# Fitting a helical minibinder to a BetI-type repressor domain

A site that mixes oily and charged side chains poses a chemical problem: a binder has to cover the nonpolar surface while leaving the charged groups with water or another polar partner. The target here is a BetI-type transcriptional repressor C-terminal domain-containing protein from Microbacteriaceae, and the binder is a 77-residue miniprotein. All structures and binding effects described here are computed, not measured.

Target sequence: MIAAHFPVWDGLVMAAVDRWNAERMQHVHPLMVSHGTVAFLRGIVRENVADPSLMRVLTALLNVAATPNHPMAPLLHHEWRKFHHVVMAGLEADIREGREPASMEPARGAEQLIALYEGLQMQSMVRPRMDLLEAFDRAITRLRAGWSHAYTAPVWDLS

Starting binder sequence: MTEIEELIKHIEIQLDKVEEAAKRSGDEKALKEVEKIRKLLEEVKNSNGSPEVKEKKFDKVLKIAVKFFVEFYLENS

Here is the predicted structure of the unmutated complex.
């Protein structure tokens, strides 16, 4: 949808995204080192709350990334994988530093954290009175509690 | 041509497209924002500061422009 209206803007959008990420990383990455990956993502959420237009752009880009054959999808997939890797590497360090339990698998923890971040951010744009930072704090508190237990595949009886 | 100079050209191309669409629809708020962004771009082009100062000014304008383009097309598609 957005790319269909901006056939020559893909490089422009990616340049803006790269610069937004670099700026946020400068502010927030020290939190990852000093307080861990959850603190890092909370810092990103805090900055995004202060910038509703950025949240709309980020949500629109997720839609573009999910659109089959969209010209920008490969670039956006690459950017998403880079973000996932940063979060996963941070969680690996968190385990080594004793901030998170060894029973948490970093790749799955990163998947879960990013899902909460992206999903709650999207909800905040359709729920007029939602406090995104509070919702994030509540969700990650429950998520982190679950990280203290090894995963056991559920047995579904839906009949 | 530097990366900044190339990106400025891309922003100007998109400004032209948005301006044309805004004139057709009579969207005076969009036309004012186009003019604002053009002025900010000229300030970047005419910056006499260090390369770091010019880059910081450009970063700010780039963010403003992309936010405006995305919002404009979401509201008008």

One helical stretch of the target presents nonpolar V8, W9, L12, V13, A15, A16 and W20, along with charged R19 and E23. A second region contributes D51, in a loop, and the helical residues S53, L54, R56, V57 and A60. The binder meets this surface with its helices 1 and 3.

Each design is made from the running best, initially the starting binder, and compared with it. All substitutions are in the binder, and they carry forward only when a design ranks higher.

## I to V at position 11

Q: I11, in binder helix 1, rests against the target's L12. What happens with a side chain one carbon smaller?

A: The substitution is predicted to be harmless, and the running best stays. V11 still reaches the target's L12, which suggests that the extra carbon adds little.

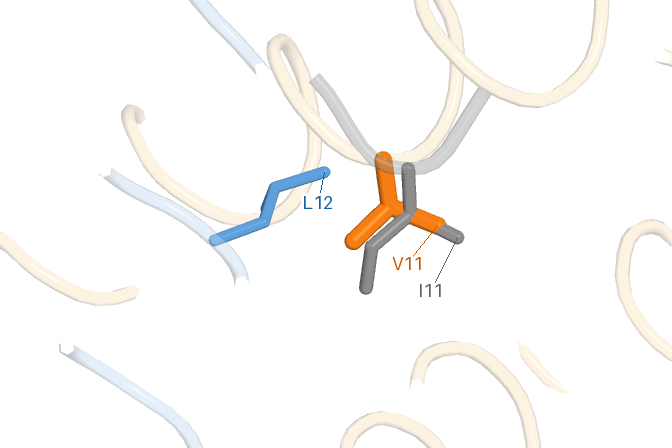
I to V at position 11 beside target L12, with the old side chain gray, the new one orange and the target's residues blue. The close-ups each come from a single predicted structure, whose polar contacts are dashed; the text follows the consensus of the predictions, so the two can differ.

## H to M at position 10 and F to E at position 58

Q: H10 in helix 1 grazes the target's L12, and F58 in helix 3 lies against the target's R19. How do methionine and glutamate fare in their places?

A: The pair is disfavored by the calculation and dropped. No reliable bound arrangement emerges. Losing the aromatic surface against the arginine may matter, but either substitution could be responsible.

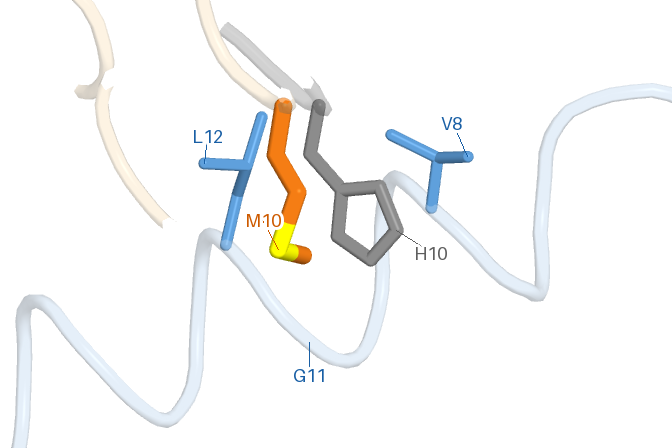
H to M at position 10, with target V8, G11 and L12.

## V to E at position 66

Q: V66 in helix 3 sits against the target's A16 and W20. What does glutamate do here?

A: Predicted affinity decreases, so valine stays. The model cannot place this binder with confidence. A likely reason is that a carboxylate pressed against nonpolar side chains gives up water without gaining a charged partner.

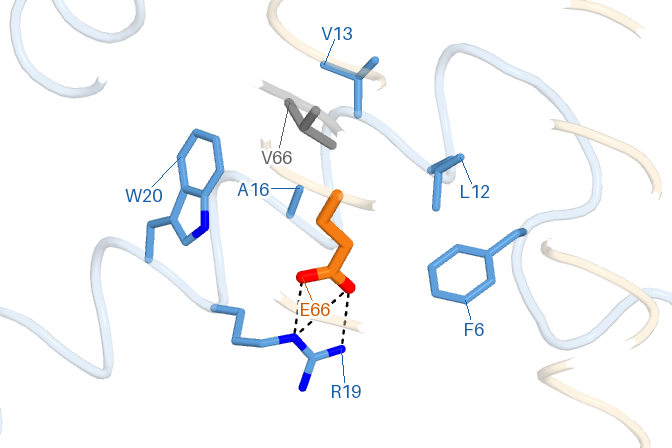
V to E at position 66, with target residues including L12, V13, A16 and W20.

## I to Q at position 13 and E to D at position 71

Q: I13 in helix 1 brushes the target's V8. E71 in helix 3 forms a hydrogen bond with target S53 and a salt bridge with target R56. What follows when they become glutamine and aspartate?

A: The design ranks about level with the running best and is not kept. Q13 has no consistent contact, while the shorter D71 retains the salt bridge but loses the hydrogen bond, which therefore seems dispensable. Binder Y73 also trades target H5 for W9.

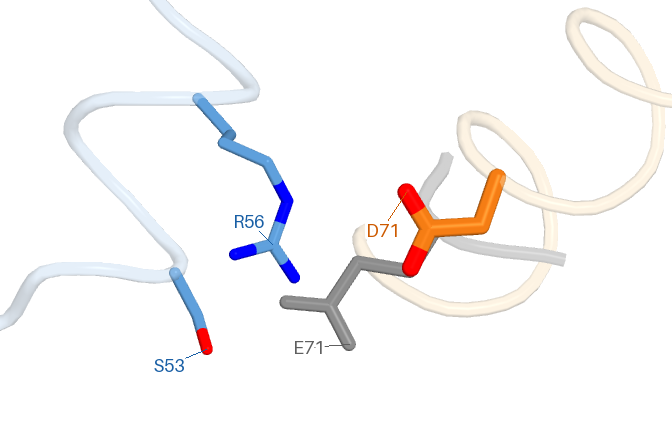
E to D at position 71, with target S53 and R56.

## N to K at position 48 and Y to K at position 73

Q: N48, in a binder loop, has no lasting contact with the target, whereas Y73 in helix 3 leans on target H5 and F6. What if both become lysine?

A: Predicted affinity is essentially unchanged, and neither lysine is retained. K48 likewise finds no regular partner, and K73 lies against target W9. Its hydrocarbon stem may replace some of the ring's packing.

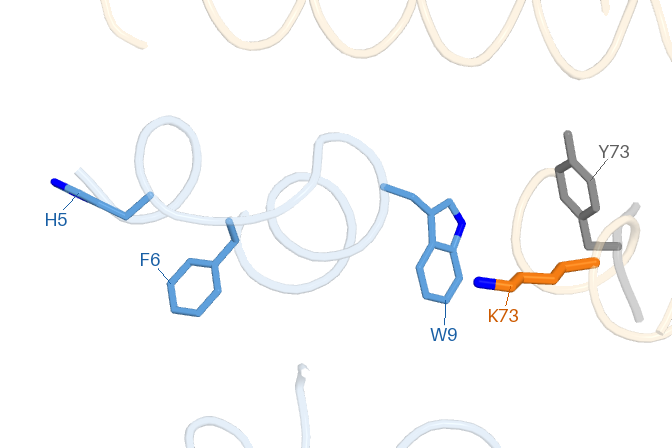
Y to K at position 73, with target H5, F6 and W9.

## I to W at position 11

Q: Binder I11 touches the target's L12. How does the much larger tryptophan compare?

A: It ranks lower and is set aside. The modelled complex is too uncertain to show new contacts. Since valine is tolerated here, the likely trouble is an indole ring too bulky for the space.

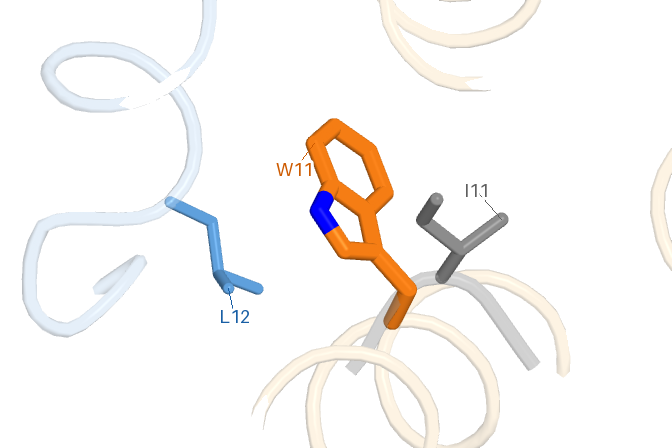
I to W at position 11, with target L12.

## K to M at position 17 and L to I at position 74

Q: K17 in helix 1 just reaches target V8, and L74 in helix 3 contacts target I2. What comes of methionine and isoleucine here?

A: Together they are predicted to be harmless, leaving the running best in place. M17 meets target P7, I74 has no persistent contact, and binder Y73 leaves target H5. These peripheral gains and losses may cancel, or each may matter little.

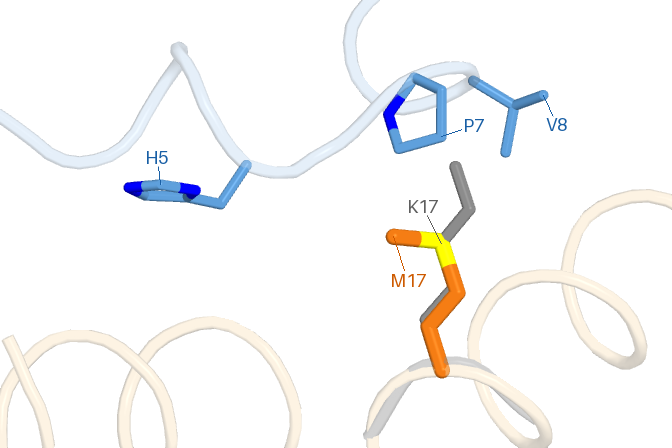
K to M at position 17, with target H5, P7 and V8.

## E to I at position 3 and I to G at position 13

Q: In helix 1, E3 lightly touches target R19 and I13 skims target V8. What is the effect of isoleucine at the first and glycine at the second?

A: The combination is predicted to be harmful and is discarded. No dependable binding geometry is found. Glycine may loosen the helix, and an acid near the arginine is lost, but the two effects cannot be separated.

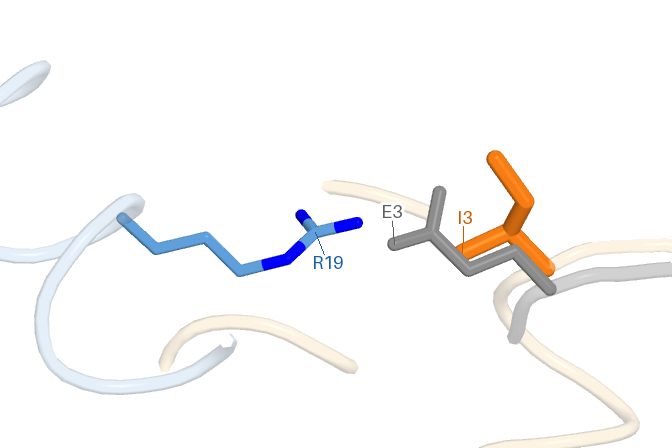
E to I at position 3, with target R19.

## E to Q at position 71

Q: Binder E71 hydrogen-bonds to target S53 and pairs with the charge of target R56. What happens when its acid becomes a neutral amide?

A: The calculation has no clear preference, so glutamate remains. Q71 makes a hydrogen bond to target R56 in place of the earlier contacts, suggesting that a negative charge is not required here.

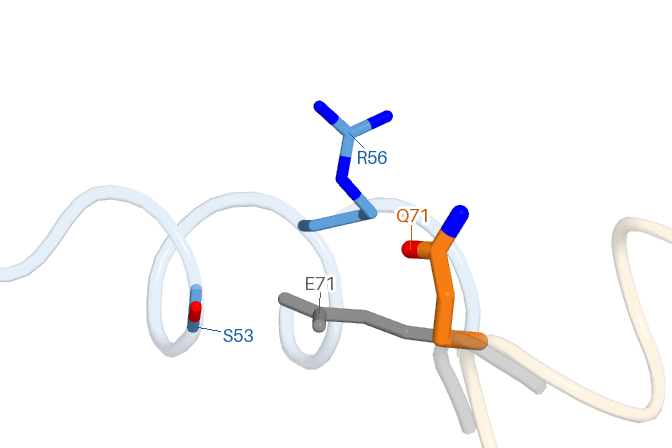
E to Q at position 71, with target S53 and R56.

## E to S at position 71

Q: How does a short serine compare with binder E71, which reaches both S53 and R56 of the target?

A: Predicted affinity holds about steady, and the running best is unchanged. S71 makes only glancing contact with target R56. The original polar contacts probably bring little net gain, perhaps because water competes for them.

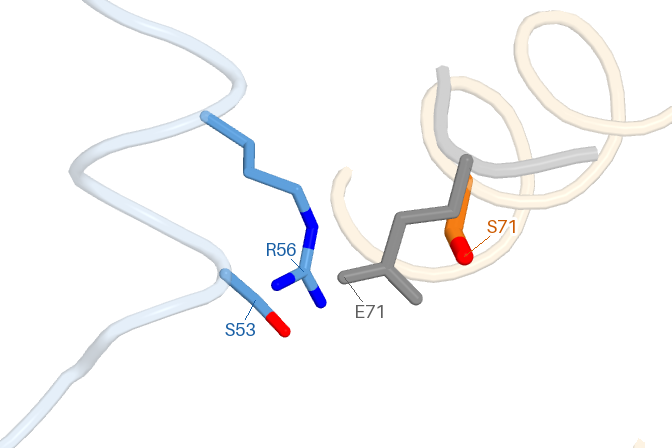
E to S at position 71, with target S53 and R56.

## E to L at position 3 and K to D at position 67

Q: Binder E3 grazes target R19. K67 in helix 3 lies against target W20 and S53 and forms a salt bridge with target D51. What do leucine at 3 and aspartate at 67 do?

A: This design ranks lower and is not carried forward. Its position on the target is unresolved. Aspartate would plausibly repel target D51 and forfeit lysine's packing, although the substitution at position 3 may also contribute.

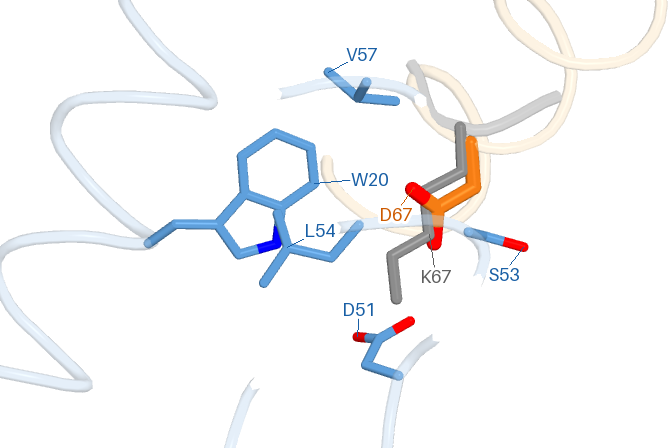
K to D at position 67, with the variant laid onto the earlier design's pose beside target W20, D51, S53, L54 and V57.

## Q to V at position 14

Q: Q14 in helix 1 rests on the target's W9. What does a small, branched hydrocarbon do in its place?

A: Valine is neither favored nor disfavored by the calculation, and glutamine stays. V14 contacts target L12, and binder L74 gains target A60. Meanwhile binder F58, F69 and Y73 lose target R19, L12 and H5, respectively. The interface seems to rearrange without net benefit.

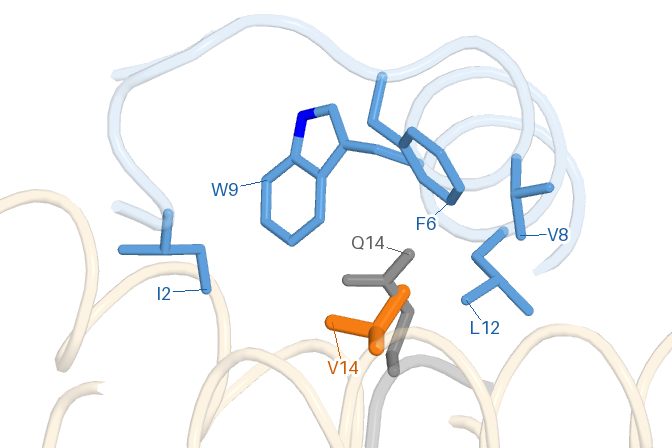
Q to V at position 14, with target residues including V8, W9 and L12.

## S to T at position 77

Q: S77, in the binder's terminal loop, has faint contact with target M1 and H5. Does threonine's extra methyl group matter?

A: The ranking is about the same, and the substitution is not adopted. T77 holds no stable contact with the target, as might be expected of a mobile chain end.

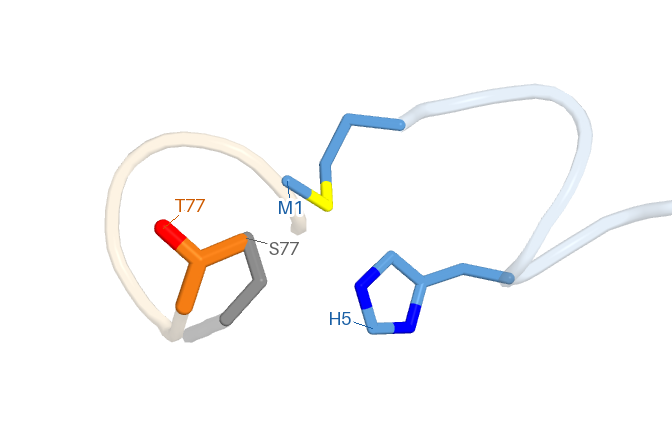
S to T at position 77, with target M1 and H5.

## K to P at position 63 and E to K at position 71

Q: In helix 3, K63 lies along target W20 and forms a salt bridge with target E23, while E71 engages target S53 and R56. How do proline at 63 and lysine at 71 fare?

A: Predicted affinity decreases, and both are rejected. The calculation yields no trustworthy complex. Proline could disrupt the helix as well as remove a salt bridge, and lysine could repel target R56. The tolerated substitutions at 71 do not test a positive charge, so both explanations remain open.

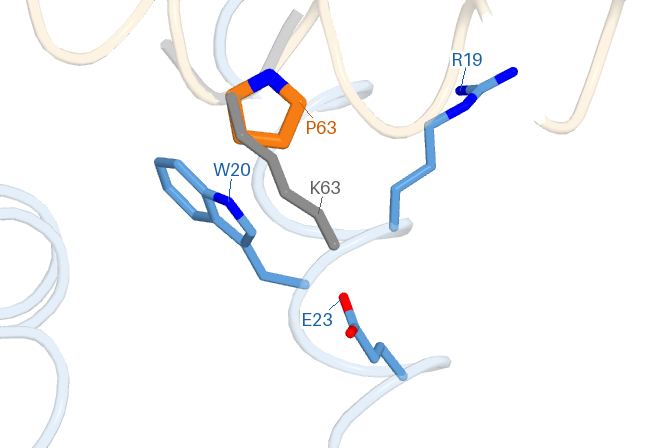
K to P at position 63, with target R19, W20 and E23.

## D to T at position 59 and F to M at position 69

Q: In helix 3, D59 presses against target R19 and forms a salt bridge with it, and F69 contacts target L12. What happens with threonine and methionine, respectively?

A: The pair is favored by the calculation, and this design becomes the running best. T59 still lies against target R19, now with a hydrogen bond, and M69 settles on target W9. Binder L62 gains target R19, and binder Y73 exchanges target H5 for W9. Fuller packing around that tryptophan and arginine may explain the gain, though neither substitution is tested alone.

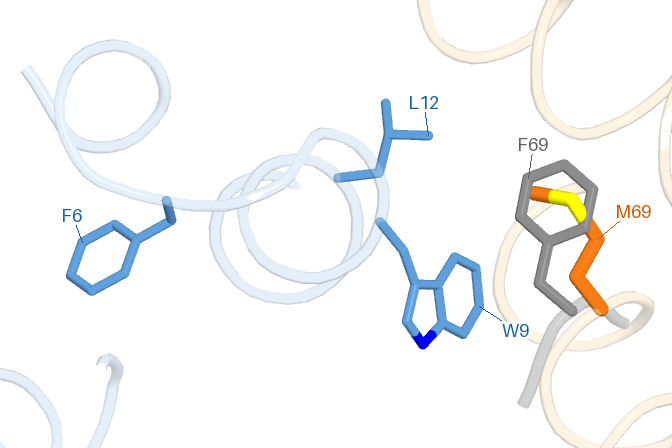
F to M at position 69, with target F6, W9 and L12.

## Q to R at position 14 and E to K at position 55

Q: In the new running best, Q14 touches target V8, W9 and L12, and E55 in helix 3 forms a salt bridge with target R19. What if both positions become positively charged?

A: The substitutions are predicted to be harmful together, and neither is kept. How this binder would sit is unclear. Lysine may repel target R19, and arginine may fit poorly against the nonpolar patch, but their separate effects are unknown.

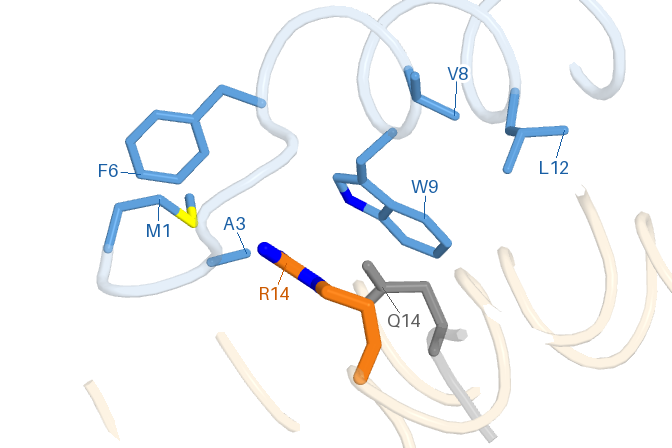
Q to R at position 14, with target residues including V8, W9 and L12.

## Q to E at position 14

Q: Binder Q14 lies against target V8, W9 and L12. How does glutamate, similar in shape but negatively charged, compare?

A: Predicted affinity increases, and E14 joins T59 and M69 in the running best. It touches the same target residues, so the contacts do not explain the gain. A longer-range electrostatic effect is one possibility, compatible with the unchanged result for neutral valine and the lower rank of the design containing arginine.

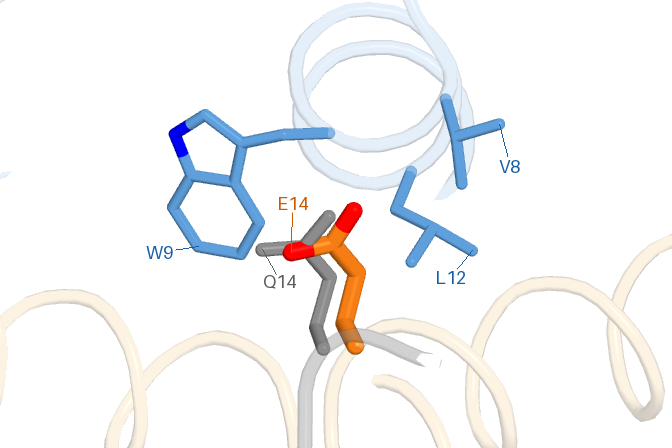
Q to E at position 14, with target V8, W9 and L12.

## L to E at position 7

Q: L7 in helix 1 sits against target A15 in the running best. What does glutamate do at this position?

A: It is disfavored by the calculation, so leucine stays. E7 only skims target L12, A15 and R19. Binder E3 loses a salt bridge to target R19 that is present in the running best, while binder E71 gains a hydrogen bond to target S53. The lost packing and ion pair probably outweigh that bond.

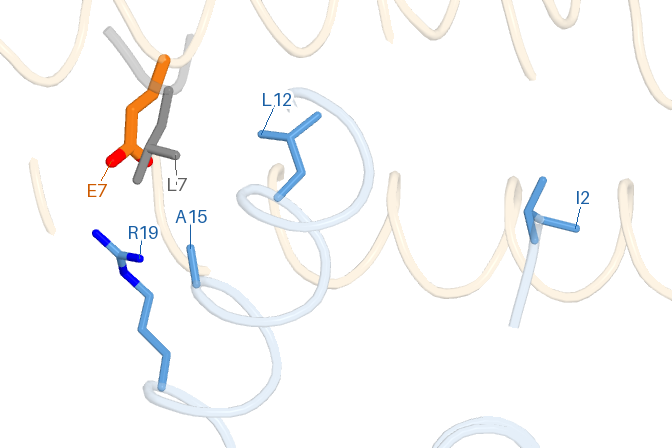
L to E at position 7, with target I2, L12, A15 and R19.

## H to N at position 10 and V to H at position 70

Q: H10 in helix 1 now contacts target V8 and L12, and V70 in helix 3 contacts target W9 and V57. What follows from asparagine at 10 and histidine at 70?

A: The design ranks far higher and becomes the running best. N10 keeps the same partners, while H70 adds target R56 to W9 and V57. Binder K63 and K67 both gain target L54, and K67 leaves target W20. The histidine ring may span this part of the site more fully than valine, but the gain can be credited only to the pair.

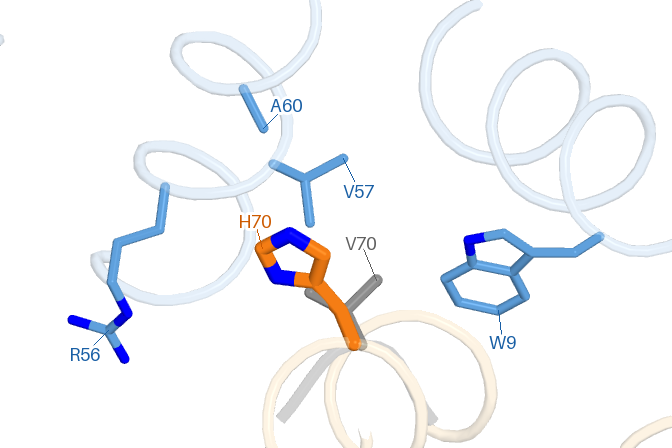
V to H at position 70, with target W9, R56, V57 and A60.

## The overall best design

The best design ranks far higher than the starting binder, and its interface is predicted with confidence. It carries H to N at position 10, Q to E at position 14, D to T at position 59, F to M at position 69 and V to H at position 70.

Final binder sequence: MTEIEELIKNIEIELDKVEEAAKRSGDEKALKEVEKIRKLLEEVKNSNGSPEVKEKKFTKVLKIAVKFMHEFYLENS

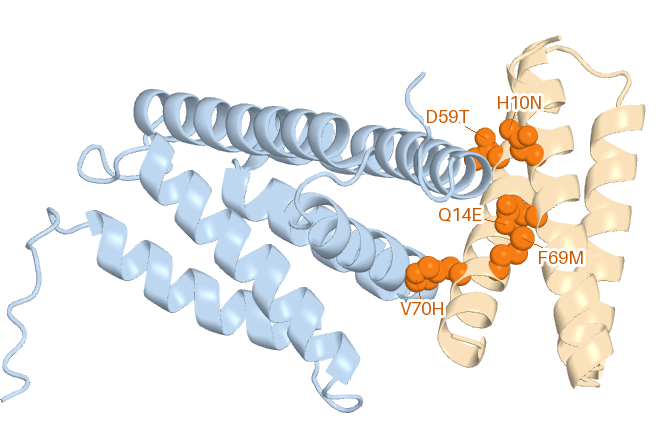
The whole final complex, with the target pale blue, the binder pale orange and the side chains that differ from the start as orange spheres.

## What this target wants from a binder

The predictions favor a nonpolar center, with binder L7, I11, L62 and V66 covering target L12, V13, A15 and A16. Position 11 accepts isoleucine or valine. Around target W9, they favor binder E14, M69 and H70, with Y73 alongside. Of these, only E14 shows a predicted benefit on its own: M69 comes with T59, and H70 with N10.

Around that center, the favored design matches the target's charges. Binder E3 and E55 pair with target R19, while binder F58, T59 and L62 pack against it. Binder K63 and K67 pair with target E23 and D51, respectively, and both touch target L54. Binder position 71 is more permissive, accepting aspartate, glutamine or serine, and the substitutions tried at 17, 48, 74 and 77 appear to matter little.

The clearest things to avoid are glutamate at binder position 7 or 66 and tryptophan at 11, each of which lowers predicted affinity by itself. With less certainty, because the evidence comes from paired substitutions, the predictions also disfavor glycine or proline within the contacting helices and charge reversals that face the target's R19, D51 or R56 with a like charge.